The target is a regulator of ribonuclease activity B domain-containing protein from Caryophanon.

Target sequence: MTTFPQDEDGLVLQELADEGVDFNVLHDIDFFVGAPSEKAANDIKAAIEEADFSAEVAFDEEVNDWTVFVYVSAHLDYDILKEIQETLDALAKPYDGFSDGWAVLLPEQE

Starting nanobody, numbered sequentially along the chain: EVQLVESGGGVVQPGGSLRLSCVASRIIAGLSYMAWYRQTPGNQRDWLATIRRNGEEKYADSVKGRFTVSRDNAKNTVYLQMNSLRPEDTALYYCRDTFYDYWGQGTLVTVSS

Predicted complex (target, then binder):
């Protein structure tokens, strides 16, 4: 039996649970939004910031892609993560962008 | 500390196959936009393939049809299946987390008779 749905997000949450991550505190979560061009990326960033999220545009020369990085402090909760991804996808869609997942960097051990 | 670890390299004859693996360390949860590269001595790294979390794949022309990138999100692992290998595929193969710009140490593939 799992405590999470068996989709992409649920599998990552299960990994975090297996690693002993504390789900009762806020985490810095990175969300990613793909964009088809520089103009689209900047328009998406503006829309995301109007919705009170912190965002940054990046271009990666190695893969020739534009990405909007979205920085959120939230609980690692399946429904919250889905809601944020749906919101970001809706904000990106008018500019042919899309929600491209999320990730968490865990603290390094000393 | 190493954030990504490649494995699966080795010596194989022309026409052979190998599957490379790339596993994230405990520092990264949620591999999203992953890429494979290779490098021969004295040259810059060459991009080979990308895979997004949603499964979208892209390939360099030089490997299209012979290499397949895939992912297993339950294992936080990305794979590169290499078929119909040629001597010119001999290289050090790297995976990269594109969003965080983390690179692995590389795994050596030698295609030789």
């Amino acid at each position: 039996m799992t405590t999470f749905p068996q989709d992409e997000d649920g599998l990552v949450l299960q990994e975090l649970a297996d690693e002993g991550v504390d789900f009762n505190v806020l985490h810095d979560i990175d969300f990613f939004v793909g964009a088809p061009s520089e103009k689209a990326a900047n328009d998406i960033k503006a829309a995301i910031e109007e919705a009170d999220f912190s965002a940054e545009v990046a271009f990666d020369e190695e893969v020739n892609d534009w990405t909007v990085f979205v920085y959120v402090s939230a609980h690692l909760d399946y429904d919250i993560l889905k809601e944020i991804q749906e919101t970001l996808d809706a904000l990106a869609k008018p500019y042919d962008g899309f929600s491209d997942g999320w990730a968490v960097l865990l603290p390094e051990q000393e | 500390e190493v954030q990504l670890v490649e494995s699966g390299g080795g010596v194989v004859q022309p026409g052979g196959s190998l599957r490379l693996s790339c596993v994230a360390s405990r520092i990264i949860a949620g591999l999203s936009y992953m890429a494979w590269y290779r490098q021969t001595p004295g040259n810059q790294r060459d991009w080979l393939a990308t895979i997004r979390r949603n499964g979208e794949e892209k390939y360099a022309d030089s490997v299209k049809g012979r290499f397949t990138v895939s992912r297993d999100n339950a294992k936080n692992t990305v794979y590169l299946q290499m078929n119909s290998l040629r001597p010119e595929d001999t290289a050090l193969y790297y995976c990269r987390d594109t969003f965080y710009d983390y690179w692995g140490q590389g795994t050596l593939v030698t295609v030789s008779s």

All structures and effects described here are computed predictions, not measurements.

### Candidate 1: R96N, T98L, Y100F

In the binder's CDR3, Arg96 forms a salt bridge with target Asp60, Thr98 rests against Asp60 and Val63, and Tyr100 hydrogen-bonds to Asp30. The predicted verdict on editing all three is destabilizing for binding. Asn96 finds no stable partner, Leu98 only grazes the target, and Phe100 lacks the bonding hydroxyl. Losing polar links to an acidic surface probably hurts.

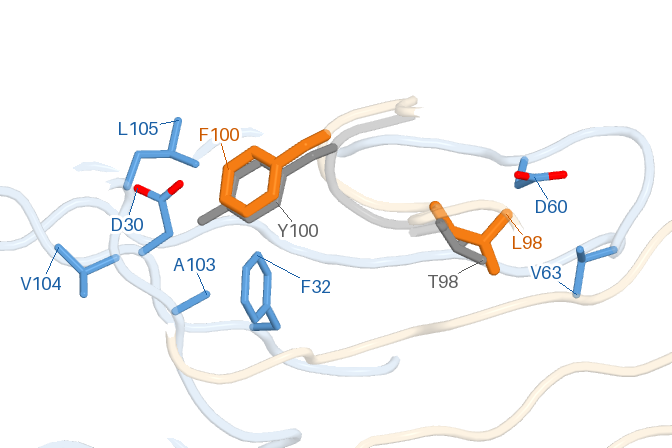
Y100F and T98L near target Asp30, Phe32, Asp60 and Val63, with old side chains gray, new ones orange and target residues blue. These views use one predicted model apiece and draw its polar contacts as dashes; the text goes by what most predictions agree on, which may be fewer bonds.

### Candidate 2: G30R

The binder's CDR1 Gly30 only brushes target Val12, Glu15, Trp102 and Ala103. G30R is predicted to weaken binding. Arg30 forms salt bridges with target Glu8 and Asp9, but binder Arg53 already pairs with Asp9, so the two arginines may compete.

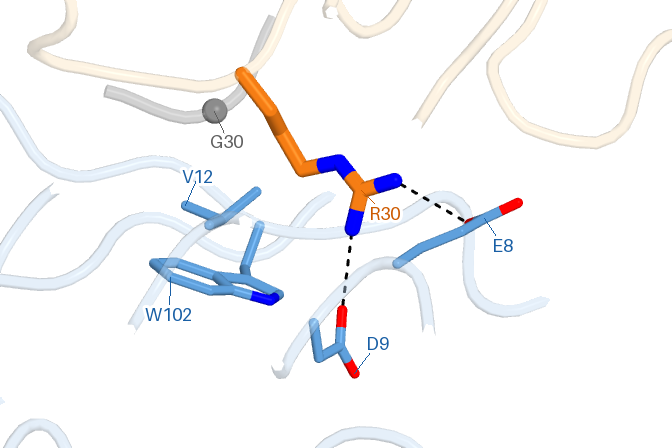
G30R with target Glu8, Asp9, Val12 and Trp102.

### Candidate 3: A29L, T50N, F99W

The binder's CDR1 Ala29 touches target Leu16 and bonds backbone to backbone with Val104. CDR2 Thr50 meets target Val63, and CDR3 Phe99 lies against Phe32, Thr67 and Phe69. With these edits, the binder is expected to grip worse. Leu29 loses its contacts, Asn50 hardly reaches the target, and Trp99 leaves target Thr67 and Phe69. The larger side chains may not fit.

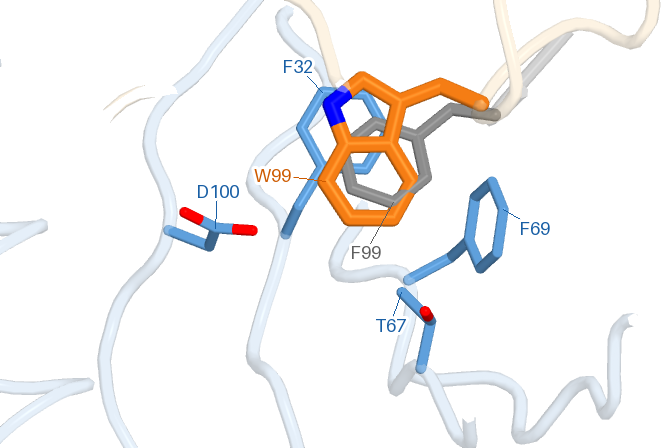
F99W with target Phe32, Thr67, Phe69 and Asp100.

### Candidate 4: R26M, A35L, R52Q

The binder's CDR1 Arg26 pairs with target Glu19, Ala35 grazes Val63, and CDR2 Arg52 bridges Asp65 and Asp100. Our screen predicts much weaker binding for this set. The binder shifts, Met26 meets target Leu105, and Gln52 holds nothing steadily. Removing two positive charges from an acidic interface is a likely cause.

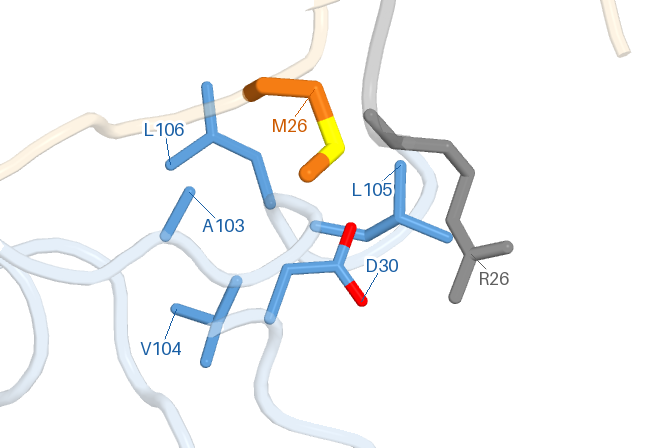
R26M, with the old binder laid onto the new pose, near target Val104, Leu105 and Leu106.

### Candidate 5: R52F, F99Y, Y102F

Binder Arg52 holds its two target aspartates, Phe99 sits against target Phe32 and Phe69, and CDR3 Tyr102 skims target Leu105. The predicted outcome is a loss of affinity. Phe102 now packs against target Leu105, and Tyr99 trades Thr67 for Asp30. Phe52 touches target Val63 and Asp65 but cannot form salt bridges, plausibly the larger cost.

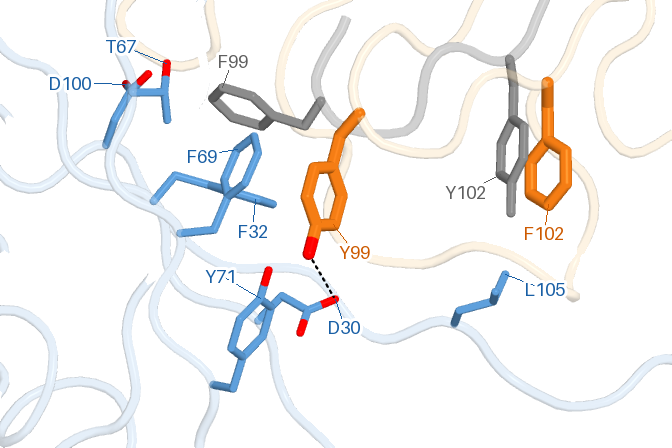
F99Y and Y102F with target Asp30, Phe32, Phe69 and Leu105.

### Candidate 6: Y33K

The binder's CDR1 Tyr33 lies against target Val63 and hydrogen-bonds to Asp65. Y33K is computed to stabilize binding and gives the best design so far. Lys33 bridges target Asp60 and Asp65, while binder Arg96 releases Asp60 and Arg52 gains hydrogen bonds to target Thr67 and the Trp66 backbone. A flexible, positive side chain seems to suit this acidic patch better than a ring.

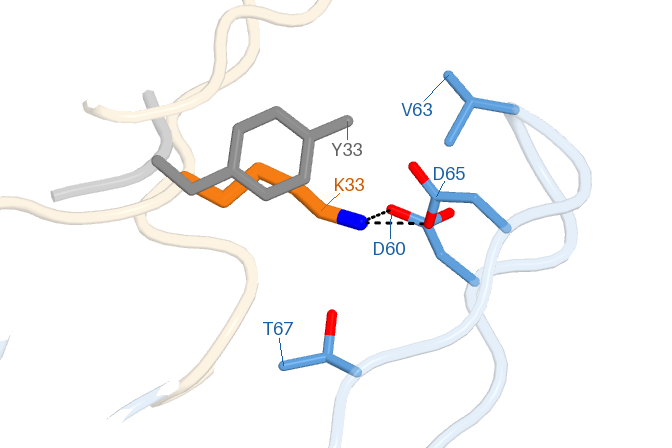
Y33K with target Asp60, Val63, Asp65 and Thr67.

### Candidate 7: R53Y

The binder's CDR2 Arg53 forms salt bridges with target Glu8 and Asp9. R53Y weakens predicted binding. Tyr53 makes several hydrogen bonds around target Glu8, Asp9 and Trp102, but these may not make up for the missing charge. Binder Lys33 also loses target Asp60.

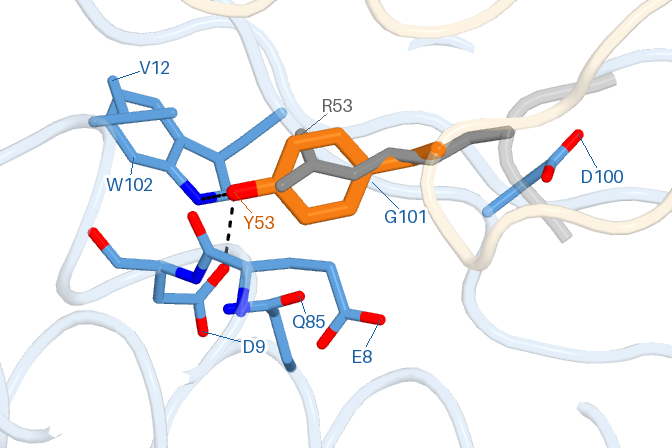
R53Y with target Glu8, Asp9, Gly101 and Trp102.

### Candidate 8: F99N

Binder Phe99 covers target Phe32, Thr67 and Phe69. With F99N, the modelled grip is worse. Asn99 still reaches both rings but loses Thr67, and a small polar amide is probably a poor partner for this aromatic surface.

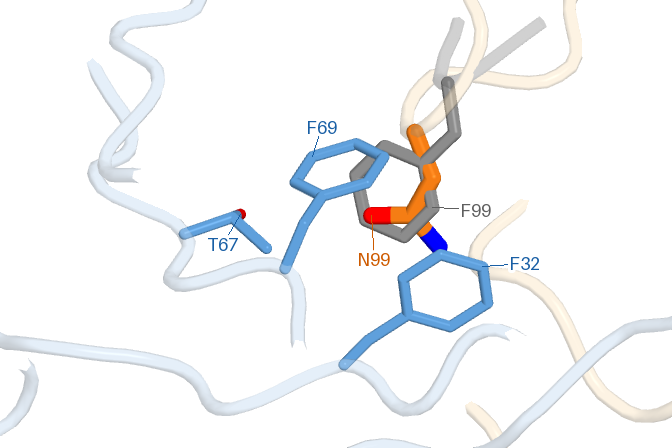
F99N with target Phe32, Thr67 and Phe69.

### Candidate 9: T98K

Binder Thr98 now makes only glancing contact with target Asp60. Our screen predicts about the same binding with T98K, and the edit is not kept. Lys98 bridges target Asp60 and Glu62. Binder Lys33 already pairs with Asp60, so a second lysine may add little here.

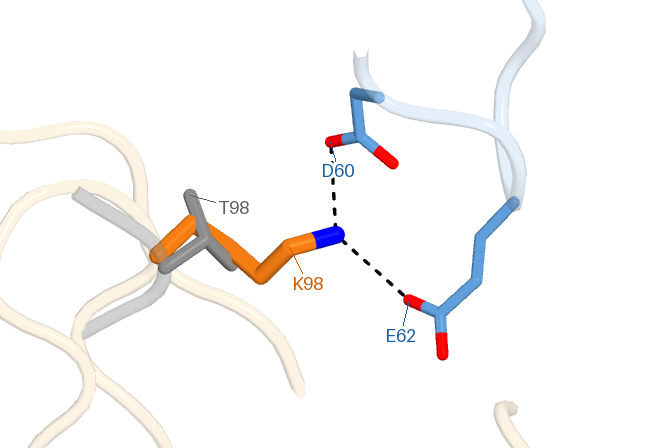
T98K with target Asp60 and Glu62.

### Candidate 10: G30A

Binder Gly30 sits loosely beside target Val12, Trp102 and Ala103. The prediction for G30A is little change in affinity, so glycine stays. The new methyl group meets target Val12, while binder Arg53 loses its bridge to Asp9. These changes may cancel.

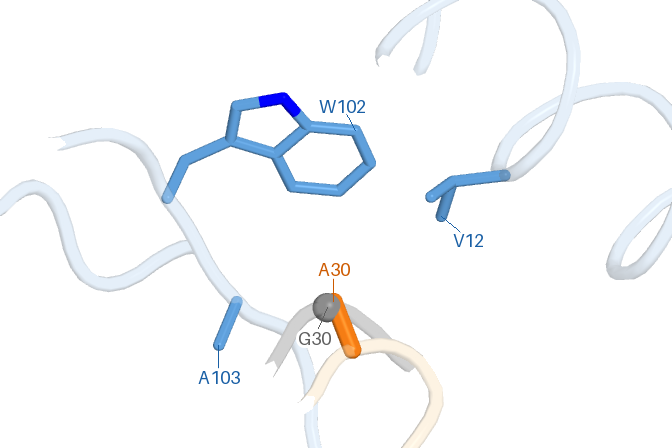
G30A with target Val12, Trp102 and Ala103.

### Candidate 11: G30Q, K33L, Y100F

Binder Gly30 has little contact, Lys33 bridges target Asp60 and Asp65, and Tyr100 bonds to target Asp30. The computed verdict is strongly destabilizing for binding. Gln30 gains hydrogen bonds around target Asp9 and Trp102, but the binder moves and CDR1 loses its backbone bonds to target Val104 and Leu106. These losses, along with the lysine's charge and the tyrosine's hydroxyl, probably outweigh the gains.

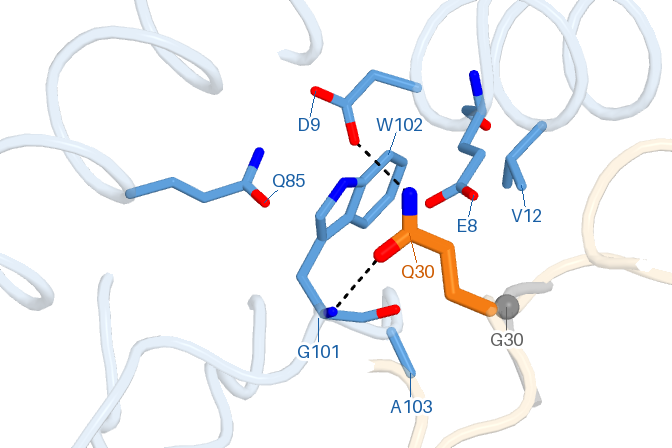
G30Q with target Glu8, Asp9, Val12 and Trp102.

### Candidate 12: S32A, Y100D, Y102S

The binder's CDR1 Ser32 and CDR3 Tyr102 lightly touch target Phe32 and Leu105, respectively. Binder Tyr100 spreads across target Asp30, Phe32, Ala103 and Leu105. These edits are predicted to weaken binding greatly. Ala32 meets target Phe32, but both replacements for tyrosine lose contact. Binder Asp100 offers no ring for packing and may be repelled by target Asp30.

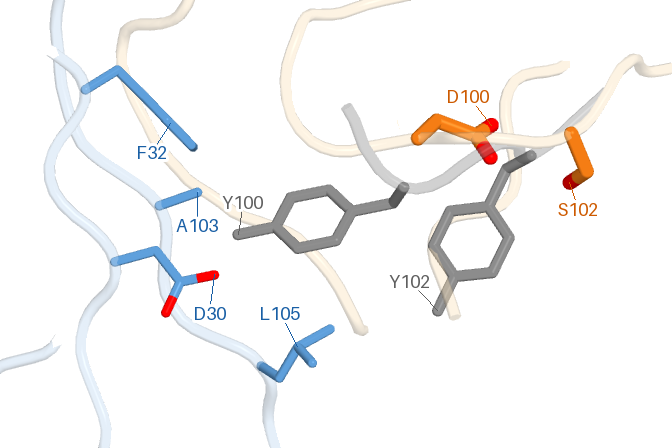
Y100D and Y102S with target Asp30, Phe32, Ala103 and Leu105.

### Candidate 13: G30R, R53Y, N54S

Binder Gly30 skirts target Val12, Arg53 pairs with Glu8 and Asp9, and CDR2 Asn54 bonds through its backbone to Asp100. With all three edits, the binder is predicted to grip better, making this the best design so far.

Arg30 takes over target Asp9 and packs against Val12, Trp102 and Ala103. Tyr53 hydrogen-bonds to target Glu8, while Ser54 adds a bond to Asp100 and contact with Phe98. G30R and R53Y each fared worse alone, so this region may prefer exactly one arginine, although Ser54 could also contribute.

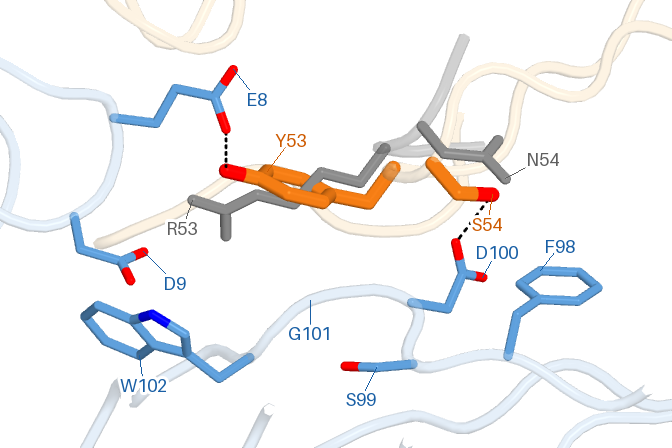
R53Y and N54S with target Glu8, Asp9, Phe98 and Asp100.

### Candidate 14: I27L, R52K, F99Y

The binder's CDR1 Ile27 contacts target Leu106 and Glu108, Arg52 links Asp65, Trp66, Thr67 and Asp100, and Phe99 covers the aromatic patch. Our screen predicts much weaker binding after these conservative edits. Leu27 and Tyr99 keep the same partners, but of the polar links at position 52, lysine retains only the bridge to target Asp65. Arginine's broad, forked tip may matter as well as its charge.

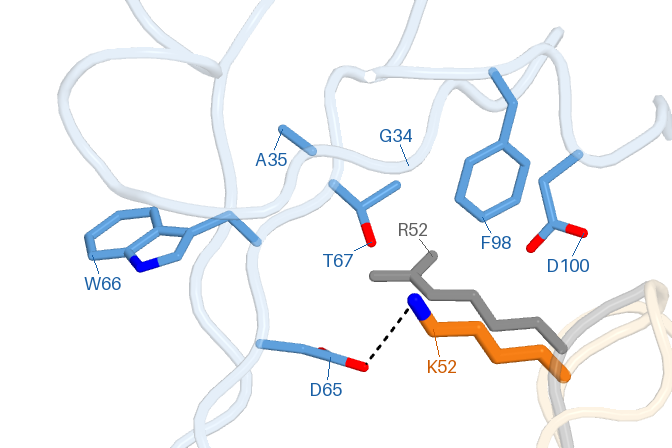
R52K with target Asp65, Trp66, Thr67 and Asp100.

### Candidate 15: R30E, S32R, F99Y

Binder Arg30 pairs with target Asp9, while Ser32 and Phe99 both touch target Phe32. The predicted outcome is a large loss of affinity. Arg32 reaches target Ala103 and Tyr99 gains hydrogen bonds, but Glu30 puts a negative charge beside target Asp9. That repulsion may help explain why CDR1 loses its backbone bonds to the target.

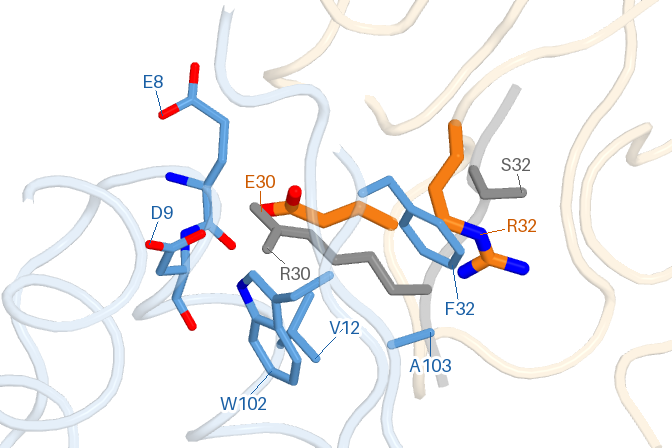
R30E and S32R with target Asp9, Val12, Phe32 and Ala103.

### Candidate 16: R30G, T98N

Binder Arg30 engages target Asp9, Val12, Trp102 and Ala103, whereas Thr98 scarcely reaches Asp60. The modelled verdict is strongly destabilizing for binding. Asn98 hydrogen-bonds to target Asp60, but Gly30 gives up nearly all the arginine's contacts. With tyrosine at binder position 53, neither site now offers target Asp9 a positive charge, a likely reason for the drop.

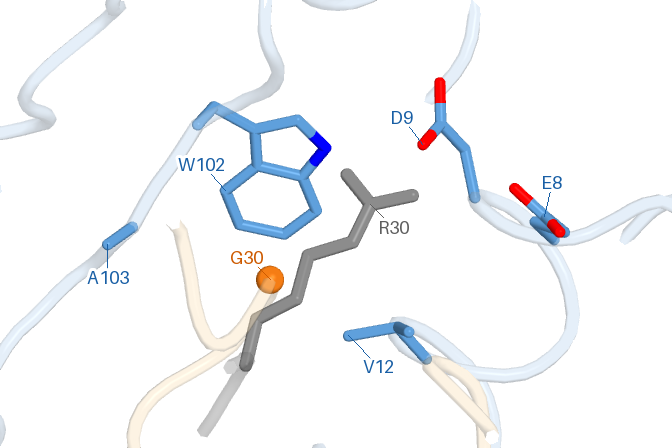
R30G with target Asp9, Val12, Trp102 and Ala103.

### Candidate 17: S54A, T98K

Binder Ser54 touches target Phe98 and bonds to Asp100, and Thr98 remains at the edge of target Asp60. Together, the edits strengthen predicted binding, and both are kept. Ala54 preserves the backbone bond and packs against target Phe98 and Asp100, while Lys98 bridges Asp60 and Glu62. T98K alone was about neutral in an earlier design, so the gain could reflect Ala54, the changed surroundings or both.

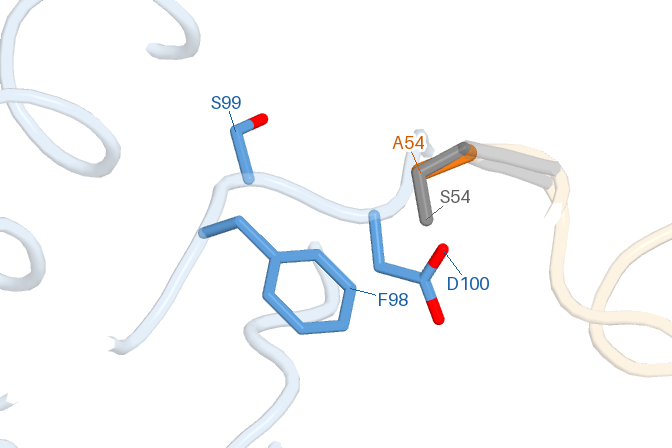
S54A with target Phe98, Ser99 and Asp100.

### What this target wants

Candidate 17 is the best design overall, carrying G30R, Y33K, R53Y, N54A and T98K. It is predicted to bind far better than the starting nanobody, with a confidently modelled interface.

Final sequence: EVQLVESGGGVVQPGGSLRLSCVASRIIARLSKMAWYRQTPGNQRDWLATIRYAGEEKYADSVKGRFTVSRDNAKNTVYLQMNSLRPEDTALYYCRDKFYDYWGQGTLVTVSS

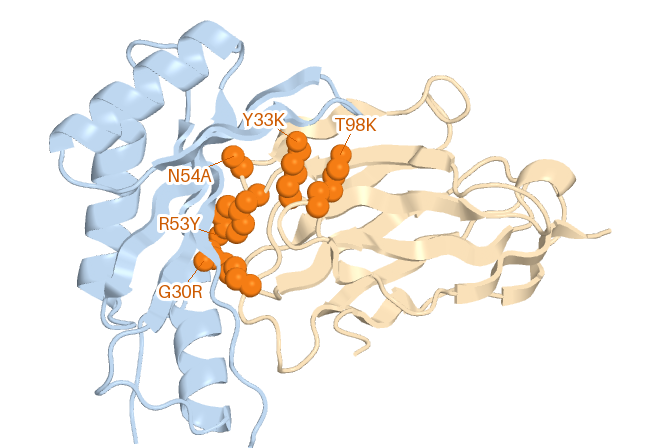
The final complex, with the target pale blue, the binder pale orange and side chains that differ from the start as orange spheres.

The predictions favor well-placed positive charges on the binder. Lys33, the only edit to improve a design on its own, spans target Asp60 and Asp65. Arg52 links target Asp65 and Asp100, Arg26 meets Glu19, and Lys98 reaches Asp60 and Glu62. Near target Glu8 and Asp9, one arginine seems preferable to two or none, with binder Arg30 and Tyr53 the favored pairing, alongside a small residue at 54.

They also favor aromatic rings in CDR3: binder Phe99 against target Phe32 and Phe69, and Tyr100 with its hydroxyl on target Asp30. In CDR1, Ile27 and a small Ala29 hold backbone bonds to target Leu106 and Val104.

The changes to avoid appear to be acidic side chains at binder positions 30 and 100, replacing Arg52 or Phe99, and disturbing those backbone bonds, though most of this evidence comes from combined edits. A new salt bridge alone does not ensure a predicted gain, especially where a neighboring binder residue already serves the same partner.